# Editing a minibinder against an archaeal CRM domain

The target is a CRM domain-containing protein from Archaea.

Target sequence: MLEVWQCTSFWWRPKASSPSARWPTMSTIPQHILRQAKSRDFRPSVRIGKAGLSETVLEEIRQQLQSRDLVKIKVNKGLFEREQRGEVWNYLAENTGSTLVLQRGNIGVLWRR

Starting minibinder: FMRFIRRILRRIRENPQNPDVLDDLINELNDYMERLRDRRDAAGSSGERRDIDRMIIIVDMILDFIDRLQ

Backbone model:
């Protein structure tokens, strides 16, 4: 009996399969934030046009996040392909210190947290 | 308004899993929603505002439905 089975497969771990699996989620978004982000009265206040993801746009978003918990952003039609927009939203969130809480086509909502 | 909604729902029914079609529909609905909000802001009567609010609710429900398809 020379074999000692050690479950030390450290290079790969499947997702936790416990009944009460607590995902290490990067964001737990409060329900009231989700409701505000989906509010029918909530209109875009930042527009991203042909200047793209400029420093000016980033600073405008940062300034609005100083006075508001949520900022709704509209990207002009045709500026990015559908496949690129996920990365665009992540870039904006990372560079403004915020969290993406809603994504619907060319519309996204950032949360100050 | 109802012709627009029927056209949107038909395109969803015909293309329920086509991500390019659904993306186009979301953007059409987003644009229509902004026009409805503009009309509501300019509305001169509470009856007109109430009618526009009902339209906004319907568009919002379709957006939520598309979210669940994806």
């Amino acid at each position: 009996m020379l074999e000692v089975w050690q479950c030390t497969s450290f290079w790969w771990r499947p997702k936790a399969s416990s009944p009460s699996a607590r995902w290490p989620t990067m964001s737990t978004i409060p329900q009231h934030i989700l409701r505000q982000a989906k509010s029918r009265d909530f209109r875009p206040s930042v527009r991203i046009g042909k200047a793209g993801l400029s420093e000016t746009v980033l600073e405008e978003i940062r300034q609005q996040l100083q006075s508001r918990d949520l900022v709704k952003i509209k990207v002009n039609k045709g500026l990015f392909e559908r496949e690129q927009r996920g990365e665009v939203w992540n870039y904006l969130a990372e560079n403004t210190g915020s969290t993406l809480v809603l994504q619907r086509g060319n519309i996204g909502v950032l949360w100050r947290r | 308004f109802m012709r627009f909604i029927r056209r949107i729902l038909r395109r969803i029914r015909e293309n329920p899993q086509n991500p390019d079609v659904l993306d186009d529909l979301i953007n059409e609905l987003n644009d229509y929603m902004e026009r409805l909000r503009d009309r509501r802001d300019a509305a001169g009567s509470s009856g007109e505002r109430r009618d526009i609010d009902r339209m906004i609710i319907i568009v919002d429900m379709i957006l939520d439905f598309i979210d669940r398809l994806q």

Every structure and change in binding described here comes from a prediction, and none from a lab measurement.

## The polar face of helix 2

The first trial is D23S, and predicted binding is reduced. In the starting design, D23 on the binder's helix 2 rests against the target's R82 and forms a salt bridge with its R85. Serine keeps the R82 contact but offers R85 only a hydrogen bond, probably a poor trade for a pairing of opposite charges. The starting design remains the incumbent, the best so far and the base for the next edit.

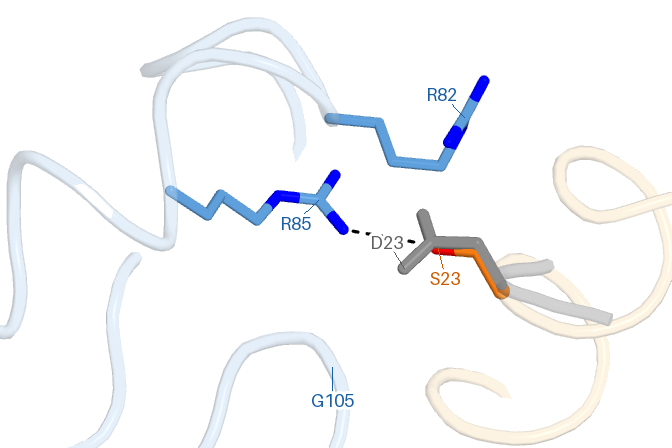
D23S near the target's R82, R85 and G105, with the old side chain in gray, the new one in orange and target residues in blue. These views use one predicted model apiece and draw its polar contacts as dashes; only those that persist from model to model count as bonds in the text.

With N27V, one turn along the helix, predicted binding is essentially unchanged. The binder's N27 lies against the target's N106 and hydrogen bonds to its backbone. Valine cannot make that bond, but it still touches N106 and also reaches the target's K77. Nearby, binder I26 meets target G105 and binder N30 hydrogen bonds to N106, while binder D67 packs less closely with target R104. These gains and losses may simply cancel, and the edit is not kept.

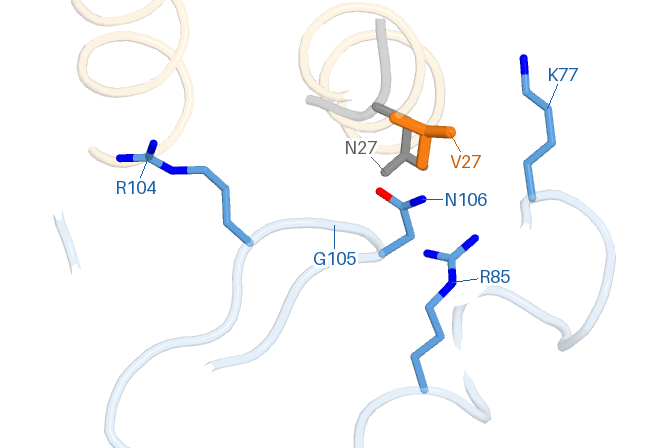
N27V with the target's K77, R85, R104, G105 and N106.

E34Q is expected to give a weaker binder. Farther down helix 2, E34 forms a salt bridge with the target's R43 and leans on its P44. Glutamine is almost the same shape, yet it only grazes these loop residues. The negative charge seems to be what draws this side chain to the target.

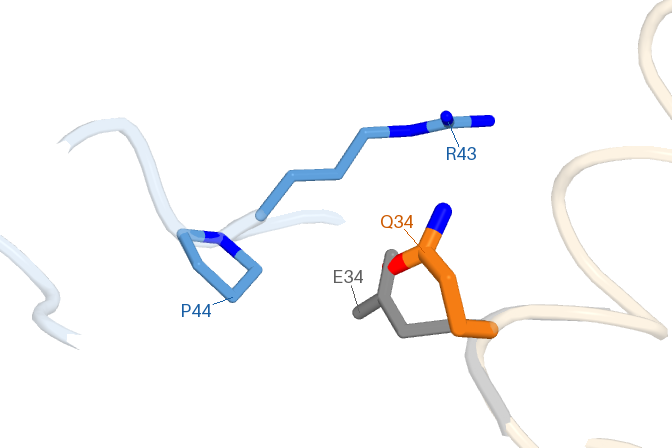
E34Q beside the target's R43 and P44.

## Aspartates on helices 3 and 2

Moving to helix 3, D67E makes the modelled interface deteriorate. The binder's D67 lies along R104, on a strand of the target, and forms a salt bridge with it. Glutamate does both as well, so the contacts do not explain the result. Its longer, more flexible side chain may cost more to hold in place.

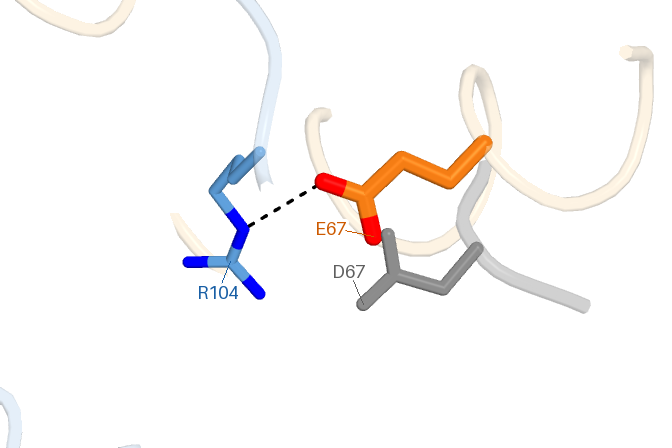
D67E next to the target's R104.

When the edit is D67N instead, predicted affinity falls sharply. Asparagine keeps the size of aspartate but has no charge. The salt bridge disappears, leaving only faint contact with the target's Q103 and R104. Together, the two variants suggest that charge matters most here, and that the shorter acid fits better.

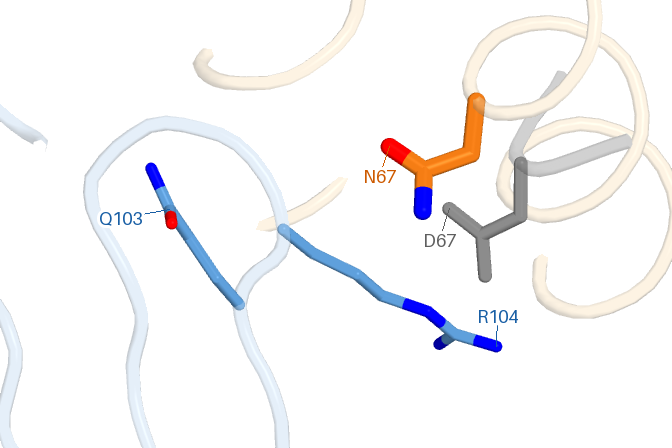
D67N with the target's Q103 and R104.

D41Y, toward the end of helix 2, leaves the design less likely to bind, by the model. The binder's D41 forms a salt bridge with the target's R43, whereas tyrosine finds no lasting partner. The neighbouring salt bridge between binder R40 and target D41 is lost too. This loop appears to favor complementary charges, which a neutral ring cannot supply.

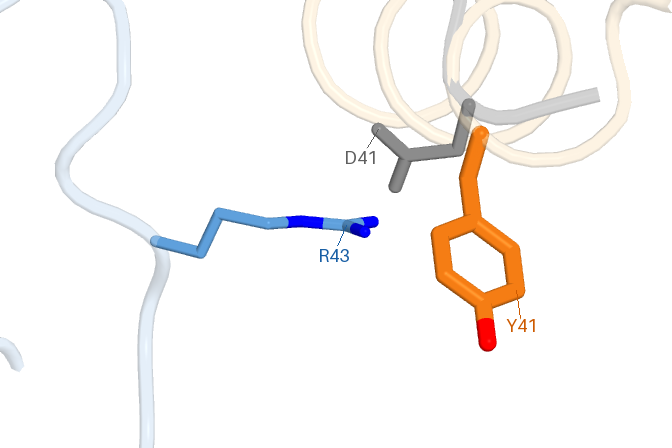
The binder's D41Y edit near the target's R43.

Back at the other end of helix 2, D23Q lowers predicted affinity. Glutamine lies against the target's R85 without aspartate's salt bridge, and it gives up the contact with R82. Binder D67 also loses its packing with target R104. An unfavorable approach between binder D20 and target E83 goes away, but that seems too little compensation. As with serine, a neutral polar group apparently cannot make up for the lost charge.

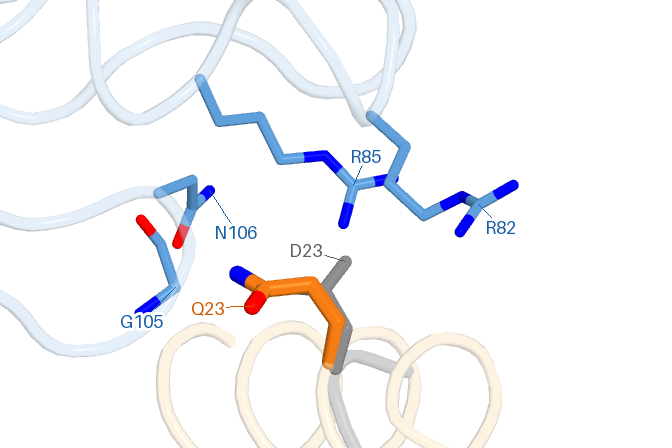
D23Q among the target's R82, R85, G105 and N106.

## Around the target's R104

Next comes N30F, which is expected to be a much weaker binder. N30 sits in the middle of the binder's helix 2, where it hydrogen bonds to the backbone of target R104 and nestles against target I107. The variant cannot be placed on the target with any confidence, so its contacts are unknown. A likely explanation is that the ring both removes the hydrogen bond and crowds a spot suited to a small side chain.

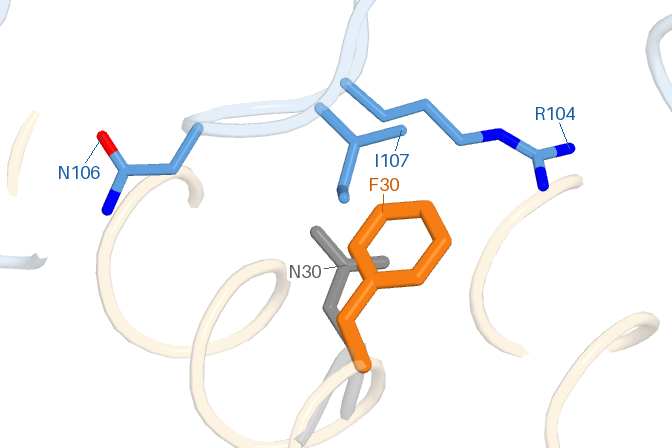
N30F laid onto the earlier design's pose, with the target's R104, N106 and I107.

With L63F on helix 3, predicted binding is reduced. The binder's L63 only brushes the target's R104, and phenylalanine makes fuller contact. However, binder D60 loses its salt bridge to that arginine, and binder D67 no longer packs against it. The ring may gain its contact at the expense of the acids around it.

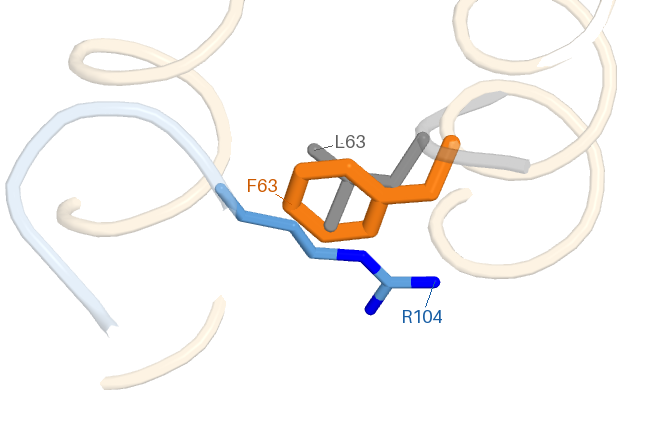
L63F beside the target's R104, with the old binder laid onto the new pose.

The modelled interface also deteriorates with L63Y. Tyrosine settles against the target's R104, but the binder's D64 and D67 lose their salt bridges to it, and D67 its packing as well. A new hydrogen bond from binder N30 to target N106 does not appear to offset this. Both rings seem to disturb the way helix 3 holds the arginine.

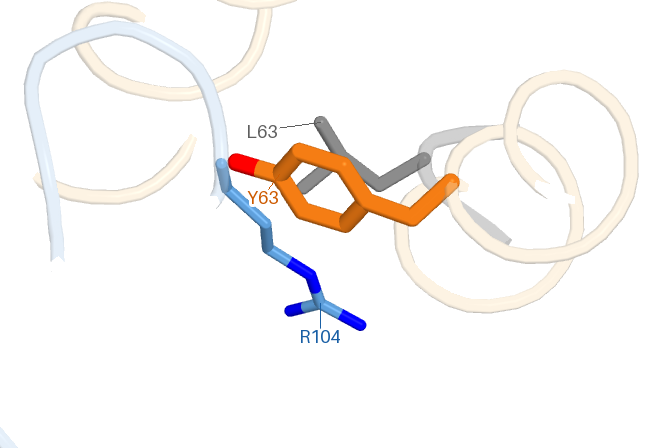
L63Y beside the target's R104.

## Position 23 and the length of helix 3

The next trial is D23F, and predicted binding is improved. Phenylalanine gives up aspartate's salt bridge to target R85 and its contact with R82, and instead lies against R85 and the target's G105. A flat ring can cover both an arginine side chain and the backbone exposed at a glycine, which plausibly repays the lost charge in a way serine and glutamine do not.

Elsewhere, binder D20 is no longer close to the like-charged target E83, while binder P19 loses touch with target R82 and binder D60 loses its salt bridge to target R104. The D23F design becomes the incumbent.

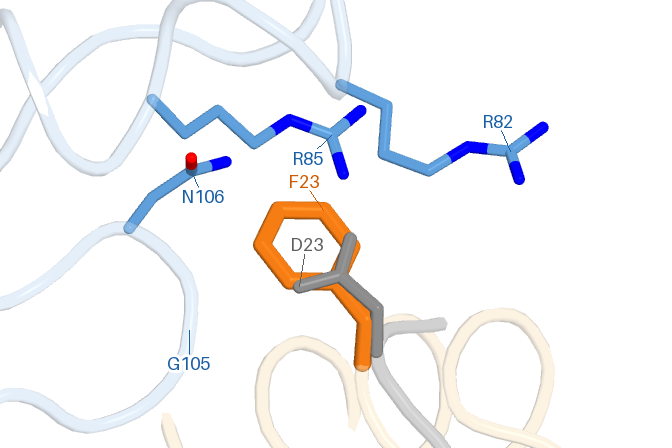
D23F among the target's R82, R85, G105 and N106.

On this new background, R68P makes predicted affinity fall. Position 68, near the end of the binder's helix 3, has no stable contact with the target as either residue. Proline lacks the backbone hydrogen that a helix needs, so it may unsettle the turn carrying D67, though no lost contact confirms this. The visible changes are far away: binder P19 and F23 touch target R82, and binder D20 again approaches target E83.

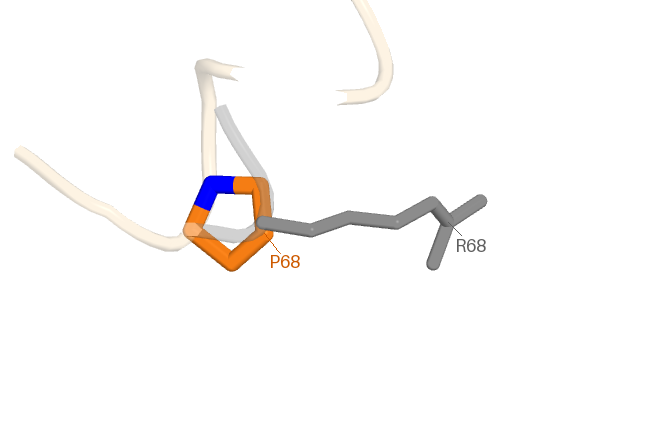
R68P, with no target residue close enough to be drawn.

F23L reduces predicted binding by a wide margin relative to the incumbent. Leucine touches the target's R82 and R85 but loses phenylalanine's contact with G105. Binder D60 regains its salt bridge to target R104, while binder R37 loses a backbone hydrogen bond to target R43, along with its like-charge proximity to that residue. Being hydrophobic is apparently not enough at position 23, and the ring's reach and flatness probably matter.

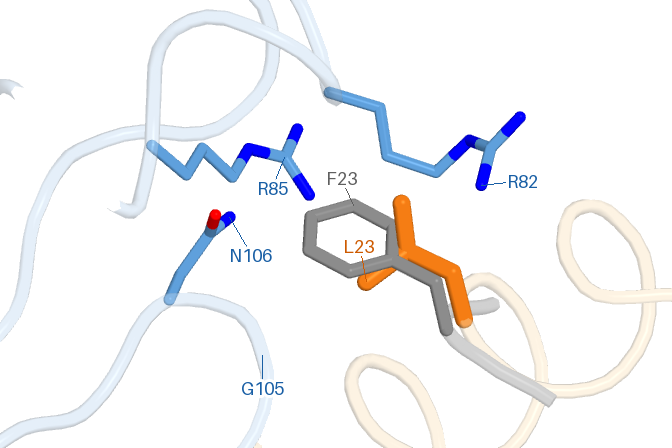
F23L with the target's R82, R85, G105 and N106.

L63Y returns, now alongside F23, and the design is far less likely to bind, by the model. Tyrosine again makes closer contact with target R104 than leucine does, and again binder D64 loses its salt bridge there. Binder D60 also stops packing against target R40. Binder R37 moves clear of the like-charged target R43, but to no apparent benefit. On either background, a ring here seems to interfere with the neighbouring acids.

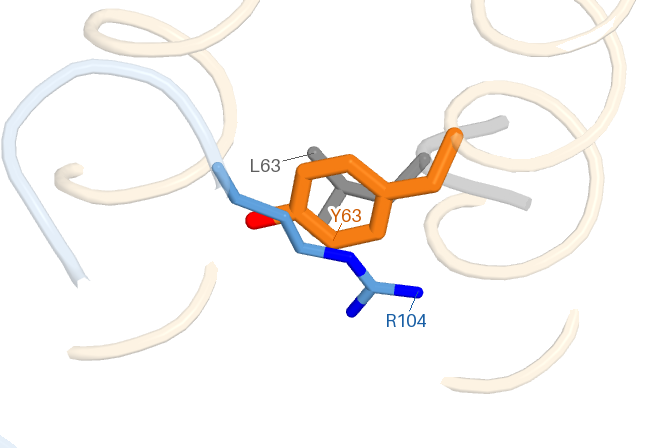
L63Y in the design carrying F23, next to the target's R104.

With F23N, the modelled interface deteriorates markedly. Asparagine makes only glancing contact with the target's R85 and G105, which phenylalanine covers. Binder E34 picks up contact with target P44, and binder D60 recovers its bridge to target R104, yet these do not rescue the design. Asparagine offers neither aspartate's charge nor phenylalanine's broad surface, which likely accounts for the drop.

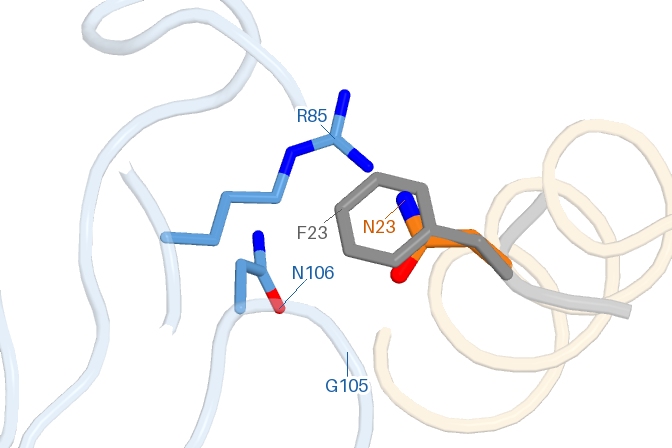
F23N near the target's R85, G105 and N106.

I56M, earlier in helix 3, is expected to give a stronger binder. Both isoleucine and methionine rest against the target's R40, so the differences show up elsewhere. Binder R37 gains a hydrogen bond to the backbone of target F42 and no longer sits close to the positive charge of target R43. The flexible, unbranched methionine may let this loop settle more comfortably against the binder, although the link is indirect. The edit is kept.

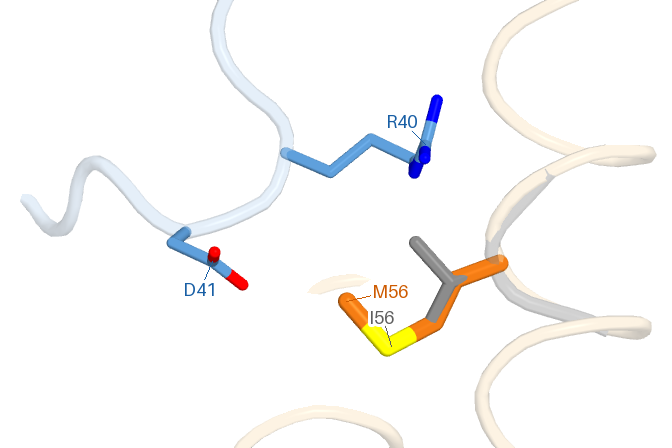
I56M with the target's R40 and D41, the old binder laid onto the new pose.

## The whole interface

The best design overall is D23F/I56M. Its predicted binding is much improved over the start, and its interface is modelled with confidence.

Final minibinder: FMRFIRRILRRIRENPQNPDVLFDLINELNDYMERLRDRRDAAGSSGERRDIDRMMIIVDMILDFIDRLQ

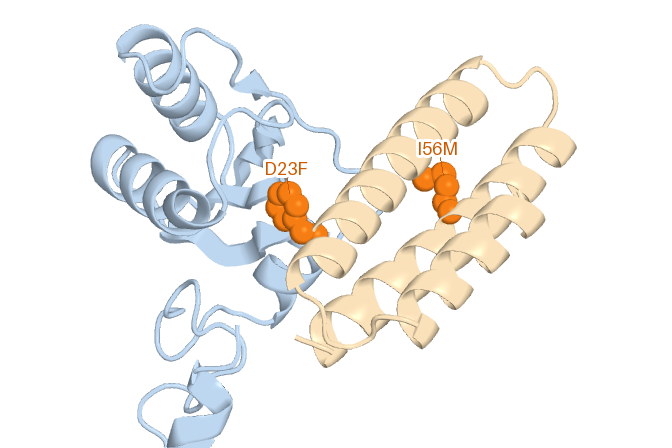
The final complex, with the target in pale blue, the binder in pale orange and the side chains that differ from the start as orange spheres.

Against this arginine-rich surface, the predictions favor well-placed acids on the binder. D67 pairs with target R104, joined by D64, and aspartate does better there than glutamate or asparagine. D41 pairs with target R43, as does D38, while E34 reaches target R47 and K74 in the final model. Removing the charge at binder position 34, 41 or 67 reduces predicted binding.

At binder position 23, the model prefers a flat phenylalanine across target R85 and G105 to a salt bridge, and disfavors both leucine and neutral polar residues. At position 56, it prefers methionine to isoleucine against target R40, near where binder R37 hydrogen bonds to the loop's backbone. Position 30 appears to need a small polar side chain that can bond to the backbone of target R104, whereas position 27 tolerates valine.

The predictions argue against aromatic rings at binder positions 30, 41 and 63, and against proline at 68. Above all, they favor leaving room for the acids around target R104, since added bulk there gains a contact but costs salt bridges.